Researcher: The target is DUF1292 domain-containing protein, from Clostridia.
Target sequence: MRQAEKTDEQIIRTEMCDAEGYRYTYDLLTRESRATASYRLPLYSVRVTLVTPEGKETTAELSDVFADPGRAILFFDHIRENLATPIDLPYIFEDEFHS
Starting nanobody sequence: QVQLVESGGGSVQPGESLRLSCQASGRIYNIIGMAWYRQAPGKQRELVARIRKSGSTTYGDSAWGRFTISRDNTRNTVYLQMTSLNVEDTAVYYCNGLALDEEDPNNLKGYWGRGTQVTVSS

Here is the predicted structure of the unmutated complex.
Amino acid sequence: MRQAEKTDEQIIRTEMCDAEGYRYTYDLLTRESRATASYRLPLYSVRVTLVTPEGKETTAELSDVFADPGRAILFFDHIRENLATPIDLPYIFEDEFHS
Amino acid sequence: QVQLVESGGGSVQPGESLRLSCQASGRIYNIIGMAWYRQAPGKQRELVARIRKSGSTTYGDSAWGRFTISRDNTRNTVYLQMTSLNVEDTAVYYCNGLALDEEDPNNLKGYWGRGTQVTVSS
Repeated sequence: MRQAEKTDEQIIRTEMCDAEGYRYTYDLLTRESRATASYRLPLYSVRVTLVTPEGKETTAELSDVFADPGRAILFFDHIRENLATPIDLPYIFEDEFHS
Repeated sequence: QVQLVESGGGSVQPGESLRLSCQASGRIYNIIGMAWYRQAPGKQRELVARIRKSGSTTYGDSAWGRFTISRDNTRNTVYLQMTSLNVEDTAVYYCNGLALDEEDPNNLKGYWGRGTQVTVSS
């Protein structure tokens, strides 16, 4: 369930894929950082939602992990193309794109 | 809200060294890694160095062989020792932290500092 503090997030891209009875949903999100009064930094998040054939839903999110839209888009495309699951998401981030 | 605060930036001449520090203004639980990024005018932000909780490190191409990331776990502080600086290292250097969400370990939260300027000029 989404938290209220994320009400200032905007989904800028969503991709859905069905495979072997599973439904994968990949979201790319953005929001502005409020770290300083004089500078707003757009931050990017990615989310993976998986629905099993039995209807069980799991979700994972990397919140505010990118400050560069280009890297966020590359990572989003990577996890979508490889059908990353919620359990995979943090490990993929650490090993492949965050280095 | 917790903020990362960078320090140690400044102006130096080519060939000189500089040490950056980054410290959180409060507690960040379940930290799994800390990193330095930099952004020069007109360029994309790039990874400089990362240190994981295990102590393992990763360096970006521009930093290889010249910069060293280290961490003082007792003070929750990360450092970047920069040596053999050149004009191309001129950039704003940003501290980044990555932590597991306490409520759901599948979720990660990123923390960013405001940056500290490093200027290398002859």
Everything said here about structure or binding comes from a structural model; these are plausible predictions, and none has been measured.

Researcher: Numbering simply runs along each chain, not by an antibody scheme. The first mutation is I32N, in CDR1 of the nanobody. I32 has only marginal contact with the target's E94. What does a polar residue do there?

Modeller: The variant is predicted to bind much more weakly, so the parent sequence stays as it is. The model no longer places the complex with confidence, which leaves no new contacts to interpret. A likely factor is the swap of a greasy side chain for a polar one, though I32's slight contact doesn't explain so large a drop.

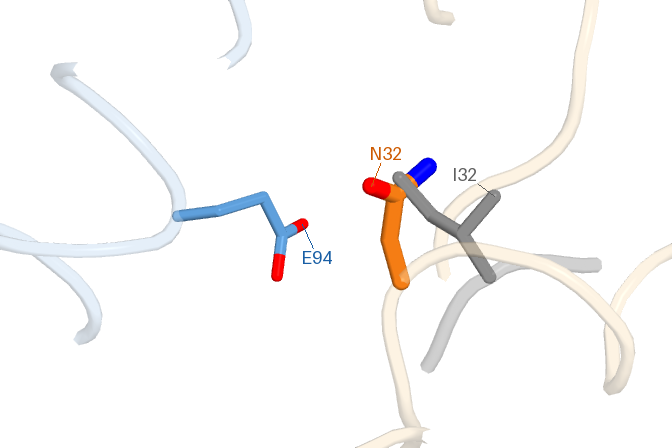
I32N in close-up, with the old side chain gray, the new one orange and the target's E94 blue. Only one of the repeated predictions is pictured each time, with dashes for its possible hydrogen bonds; the description keeps to bonds found in a majority of the models.

Researcher: Next is R52W, in CDR2. R52 forms a salt bridge with the target's E94. Can a large aromatic ring stand in for it?

Modeller: Not fully: R52W is expected to reduce affinity, and R52 is kept. W52 lies against the target's E94 and H98, and the binder's R45 gains contact with the target's L41. Tryptophan carries no charge, so the lost pairing with E94 probably outweighs the added surface.

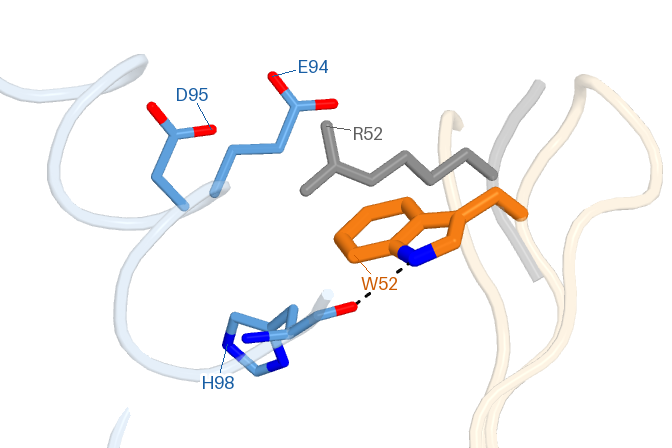
R52W beside the target's E94, D95 and H98.

Researcher: Now two mutations together in CDR3, L108R and G110K. L108 sits against the target's L62 and P90, and its backbone hydrogen-bonds with the backbones of E61 and S63. G110 makes a similar backbone pairing with S63. What follows?

Modeller: This variant is predicted to bind far more weakly, and neither mutation is carried forward. The model finds no trustworthy placement for it. Putting a charge in place of L108, which faces nonpolar target residues, is a plausible cause, but the two changes can't be separated here.

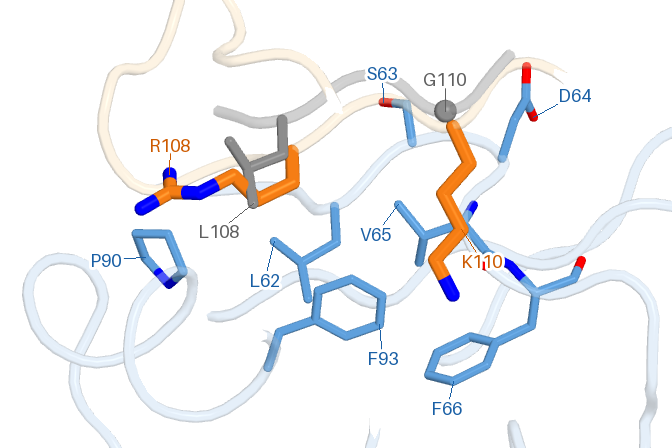
L108R and G110K, laid onto the parent's pose, near the target's L62, S63, D64, V65, F66, P90 and F93.

Researcher: Another pair: R52N in CDR2 and G110H in CDR3. The parent sequence still has R52 bridging to the target's E94 and G110 joined through its backbone to S63. How does the pair do?

Modeller: A large loss of affinity is expected, and the parent sequence is unchanged. Again the complex can't be placed reliably. Asparagine can't supply arginine's positive charge opposite E94, which may contribute; the share due to G110H is unknown.

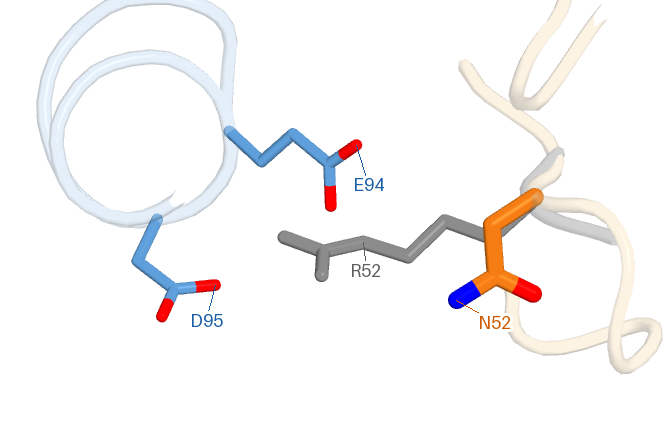
R52N, laid onto the parent's pose, with the target's E94 and D95.

Researcher: K109M is a single mutation, also in CDR3. K109 lies near the target's R31, so two positive charges are close together. Does an uncharged side chain help?

Modeller: Affinity is predicted to stay about the same, so K109 remains. M109 rests against the target's S63, R45 reaches L41, and the whole pose shifts somewhat. Removing the repulsion may be offset by that rearrangement, but the contacts don't settle it.

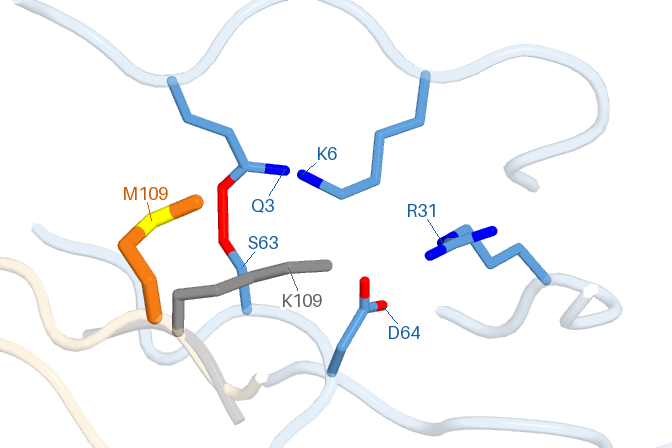
K109M with the target's Q3, K6, R31, S63 and D64.

Researcher: What about N106R, further back in CDR3? N106 only grazes the target's A60, E61, P86, I87 and P90.

Modeller: This one is also expected to leave affinity roughly unchanged, and N106 is retained. R106 settles against the target's A60, P86 and I87, while the binder's L108 picks up contact with F93. The patch around A60 is largely nonpolar, so a charged group probably gains little from the extra contact.

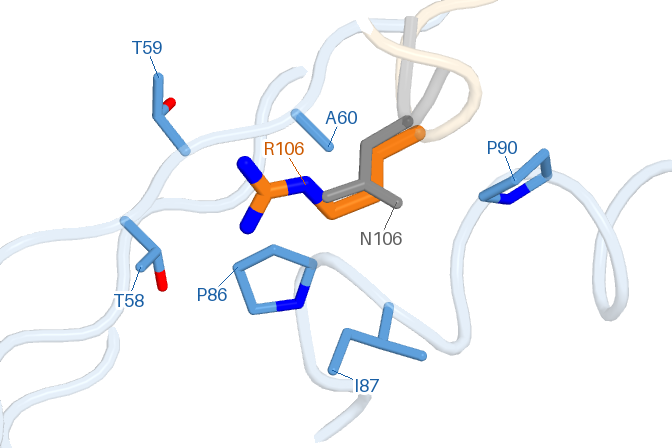
N106R with the target's T58, T59, A60, P86, I87 and P90.

Researcher: Two CDR3 mutations come next, L100R and N107T. L100 has no lasting contact with the target. The side chain of N107 hydrogen-bonds to the backbone of the target's E61.

Modeller: Together they are predicted to make the nanobody bind much more tightly, and both enter the parent sequence. R100 forms a salt bridge with the target's E94, while T107 gives up the hydrogen bond and rests against E61. The new charge pairing is a reasonable explanation, but no variant tests L100R alone.

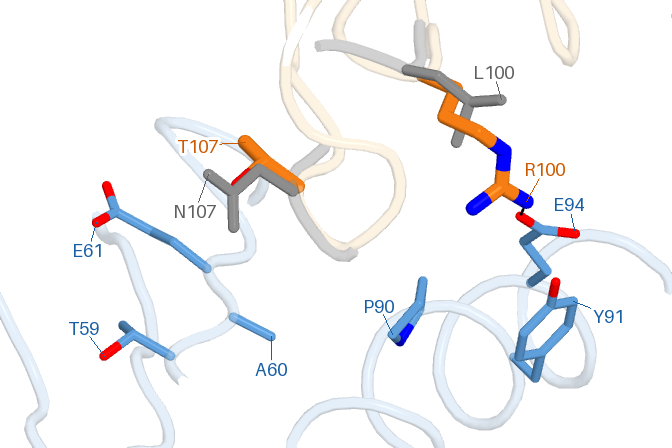
L100R and N107T with the target's T59, A60, E61, P90, Y91 and E94.

Researcher: With those two in place, N106 now touches the target's A60, and its backbone hydrogen-bonds with that of E61. The mutation is N106V. Does a small nonpolar side chain suit the spot?

Modeller: N106V is expected to reduce affinity greatly, so asparagine stays. V106 does contact the target's A60, P86 and I87, but the backbone hydrogen bond with E61 is gone. Losing that bond probably costs more than the nonpolar contact returns.

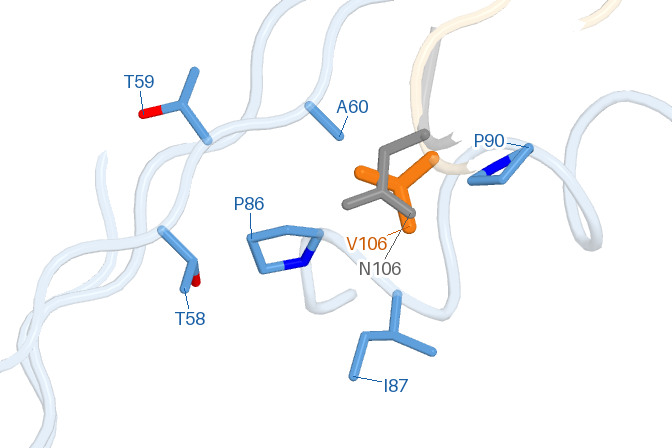
N106V with the target's T58, T59, A60, P86, I87 and P90.

Researcher: Then K109Y with G110R, neighbours in CDR3. K109 is only lightly in contact with the target's S63 and V65, and G110 keeps its backbone hydrogen bonding with S63.

Modeller: The variant is predicted to bind far more weakly, and both original residues remain. The model gives no dependable pose. Arginine is much bulkier than glycine and may not fit where G110 runs close to the target, though K109Y could also be involved.

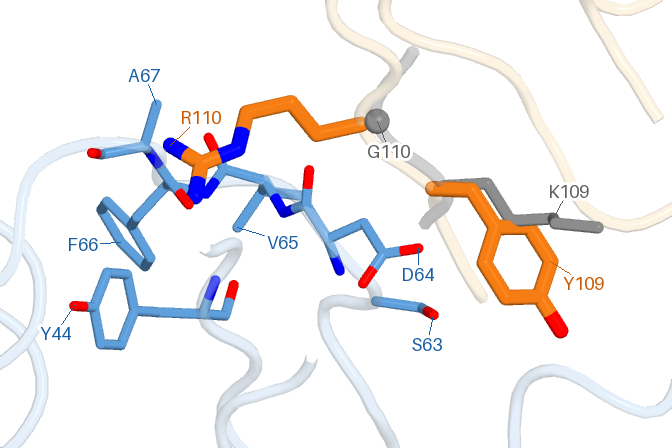
K109Y and G110R, laid onto the parent's pose, near the target's Y44, S63, D64, V65, F66 and A67.

Researcher: R52Y and E103D are paired next. In the current parent sequence R52 no longer bridges to E94; it contacts the target's H98 and hydrogen-bonds to that residue's side chain and backbone. E103, in CDR3, has no steady partner.

Modeller: A severe drop in affinity is expected, and neither mutation is kept. Y52 touches the target's F97 and H98 and hydrogen-bonds to the backbone of F97, while D103 forms a salt bridge with the target's R2. These contacts look respectable, so they don't explain the result, and the pair leaves the blame unassigned.

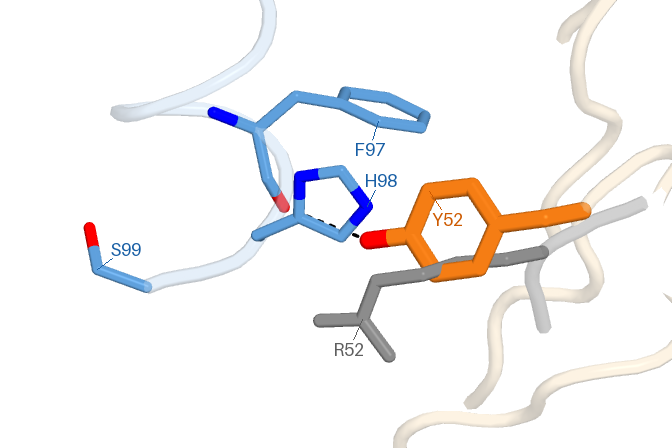
R52Y with the target's F97, H98 and S99.

Researcher: Back to position 106 with N106L. The asparagine still touches the target's A60 and shares a backbone hydrogen bond with E61. Is leucine any different from valine?

Modeller: It is. N106L is predicted to bind more tightly, and it joins the parent sequence. L106 reaches the target's A60 and P86 and, unlike V106, keeps the backbone hydrogen bond with E61. Nonpolar contact added without losing that bond is the likely benefit.

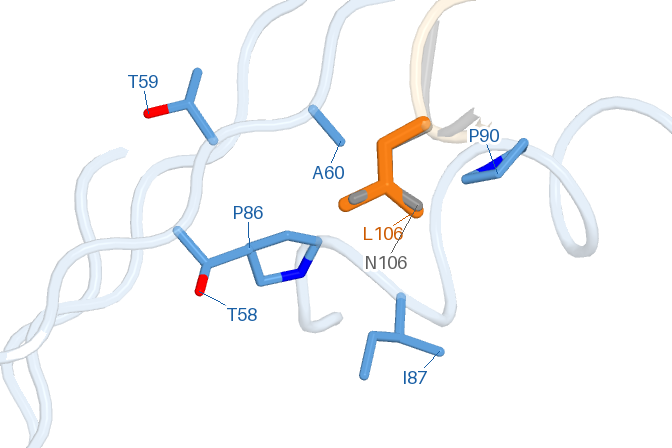
N106L with the target's T58, T59, A60, P86, I87 and P90.

Researcher: R52Y now appears by itself. R52 lies against the target's H98 and hydrogen-bonds to the backbones of F97 and H98.

Modeller: Alone, it is still expected to weaken binding severely, so R52 stays. The pose is too uncertain to read contacts from. Tyrosine lacks arginine's positive charge and has fewer hydrogen-bonding groups, which may be why it can't take over.

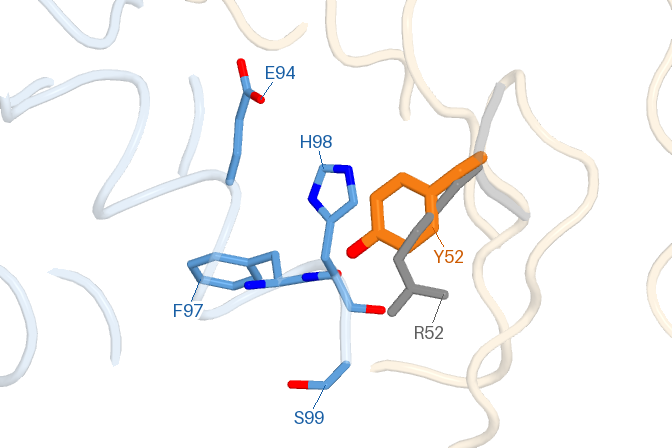
R52Y, laid onto the parent's pose, with the target's E94, F97, H98 and S99.

Researcher: R50K is a milder change in CDR2, one positive residue for another. R50 contacts the target's F97 and hydrogen-bonds to its backbone.

Modeller: R50K is expected to enhance affinity, and lysine is carried forward. K50 keeps both interactions with F97 and adds a hydrogen bond to the backbone of the target's S99; R52 gains one there too. The charge is preserved, so the extra hydrogen bonding at the target's C-terminal end is the probable gain.

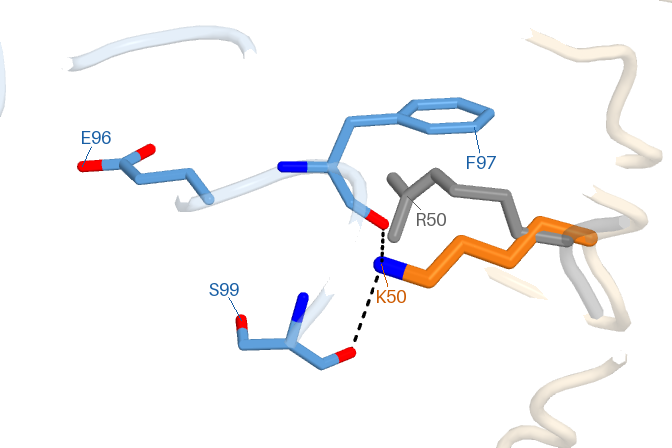
R50K with the target's E96, F97 and S99.

Researcher: G33L puts a large side chain in CDR1, where G33 makes only faint contact with the target's F97. What happens around it?

Modeller: The variant is predicted to bind much more weakly, and glycine is retained. L33 itself finds no steady contact. Nearby, I32 and R52 lose their contact with F97, and K50 loses its hydrogen bond to S99. The added bulk probably disturbs these neighbours.

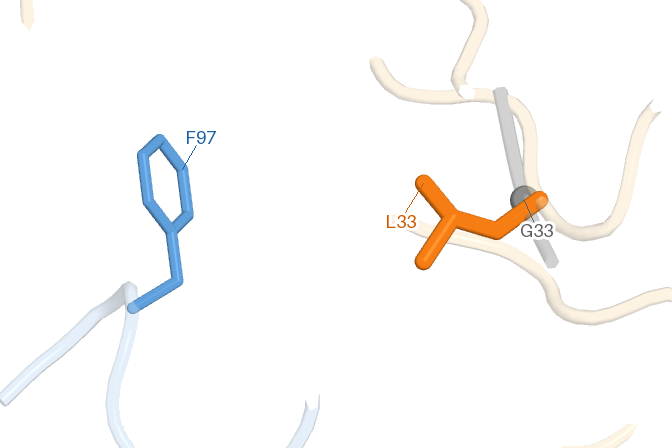
G33L with the target's F97.

Researcher: G33P comes with L106M. G33 is as before, and L106 sits against the target's A60 and I87 with its backbone hydrogen bond to E61.

Modeller: Affinity is expected to fall sharply, so both parent residues stay. M106 holds on to all of L106's contacts and adds P86, but P33 touches nothing steadily, I32 comes away from E94 and F97, and K50 again loses S99. That points towards G33P, although the pair doesn't prove it.

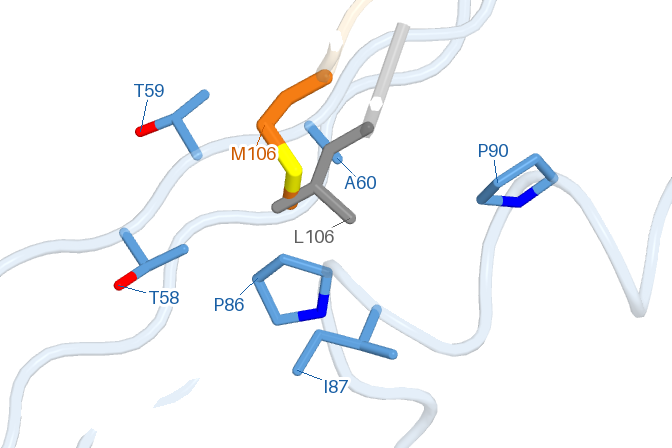
L106M with the target's T58, T59, A60, P86, I87 and P90.

Researcher: And G33I with G110F? One glycine is near the target's F97, the other is hydrogen-bonded through its backbone to S63.

Modeller: This pair is predicted to bind far more weakly, and both glycines remain. No reliable pose emerges. Both replacements are much larger than glycine, so crowding is a fair guess, at one site or both.

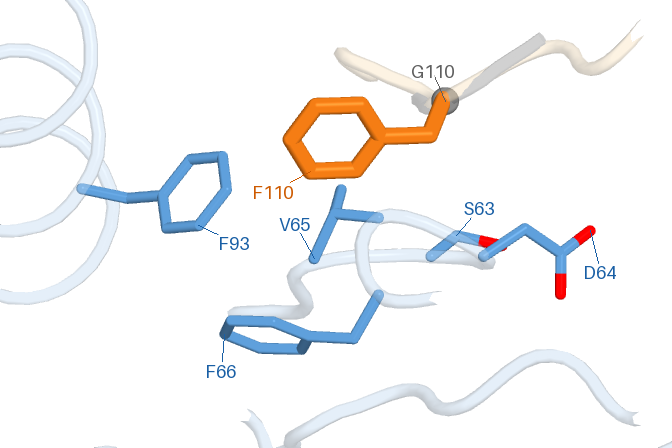
G110F, laid onto the parent's pose, with the target's S63, D64, V65, F66 and F93.

Researcher: L98W enlarges a nonpolar residue in CDR3. L98 lies against the target's F93 and F97.

Modeller: A large loss of affinity is expected, and leucine is kept. W98 still meets both phenylalanines, but the pose moves: I32 loses E94 and F97, and K50 loses S99. New contacts from R52 to H98, R100 to P90 and W112 to F66 don't make up for it. Tryptophan is probably too large here.

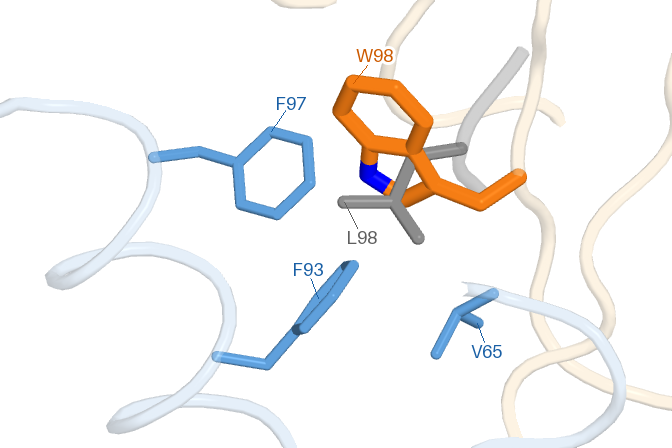
L98W with the target's V65, F93 and F97.

Researcher: P105R and T107N are both in CDR3. P105 lightly meets the target's P90, and T107 has slight contact with E61.

Modeller: The variant is predicted to bind much more weakly, leaving the parent sequence unchanged. N107 hydrogen-bonds to the backbone of E61, but R105 has no steady contact, R52 loses its bond to S99, and L106 loses its backbone bond to E61. Those losses may explain the drop, without showing which mutation causes it.

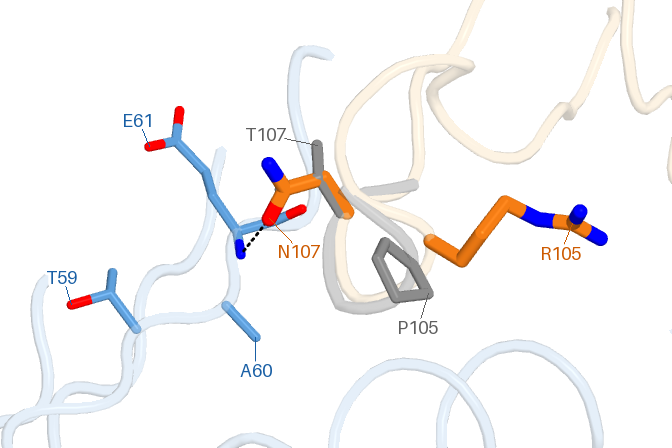
P105R and T107N with the target's T59, A60 and E61.

Researcher: Finally, T107S, a small trim at the same position, where T107 has only that slight contact with E61.

Modeller: It is expected to reduce affinity, less drastically than the previous pair, and threonine stays. S107 touches E61 and hydrogen-bonds to its backbone, yet L106 loses its backbone bond there, and K50 and R52 both lose S99. The local gain probably doesn't repay those losses.

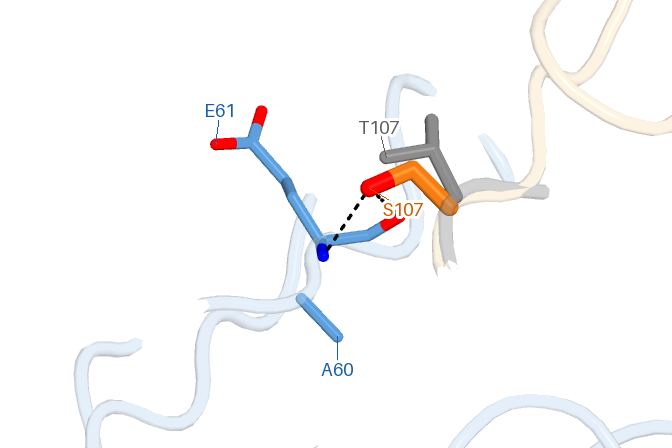
T107S with the target's A60 and E61.

Researcher: So which sequence is the overall best?

Modeller: The parent sequence that now carries L100R, N107T, N106L and R50K, which is predicted to bind far more tightly than the starting one.
Final nanobody sequence: QVQLVESGGGSVQPGESLRLSCQASGRIYNIIGMAWYRQAPGKQRELVAKIRKSGSTTYGDSAWGRFTISRDNTRNTVYLQMTSLNVEDTAVYYCNGLARDEEDPLTLKGYWGRGTQVTVSS

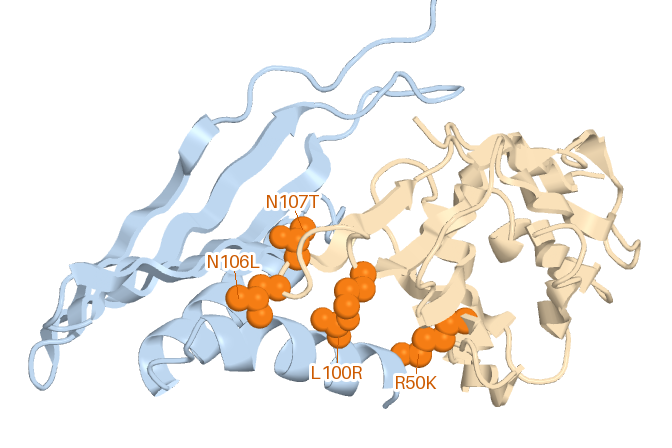
The whole final complex, target pale blue and nanobody pale orange, with the side chains that differ from the start as orange spheres.

Researcher: What does this target want from a binder?

Modeller: The predictions favor positive charge facing the target's C-terminal end. R100 pairs with E94, K50 hydrogen-bonds to the backbones of F97 and S99, and R52 to those of H98 and S99. At 52, tryptophan and tyrosine each fare worse alone, and asparagine does so in a pair.

They also favor nonpolar side chains of the right size. I32 meets E94 and F97, L98 meets F93 and F97, and L108 meets L62, P90 and F93. L106 covers A60 and I87 while keeping its backbone bond to E61; valine loses that bond and arginine brings no gain. W112 and R114, never varied, add contacts with L43, A67, A35 and T36.

What should be avoided is bulk at G33, where leucine alone is predicted to be very harmful, and tryptophan at 98. G110, bonded through its backbone to S63, is best left alone, though its replacements were only seen in pairs. T107 is worth keeping over serine. The broader lesson is to judge a mutation by what its neighbours lose as well as by what it touches.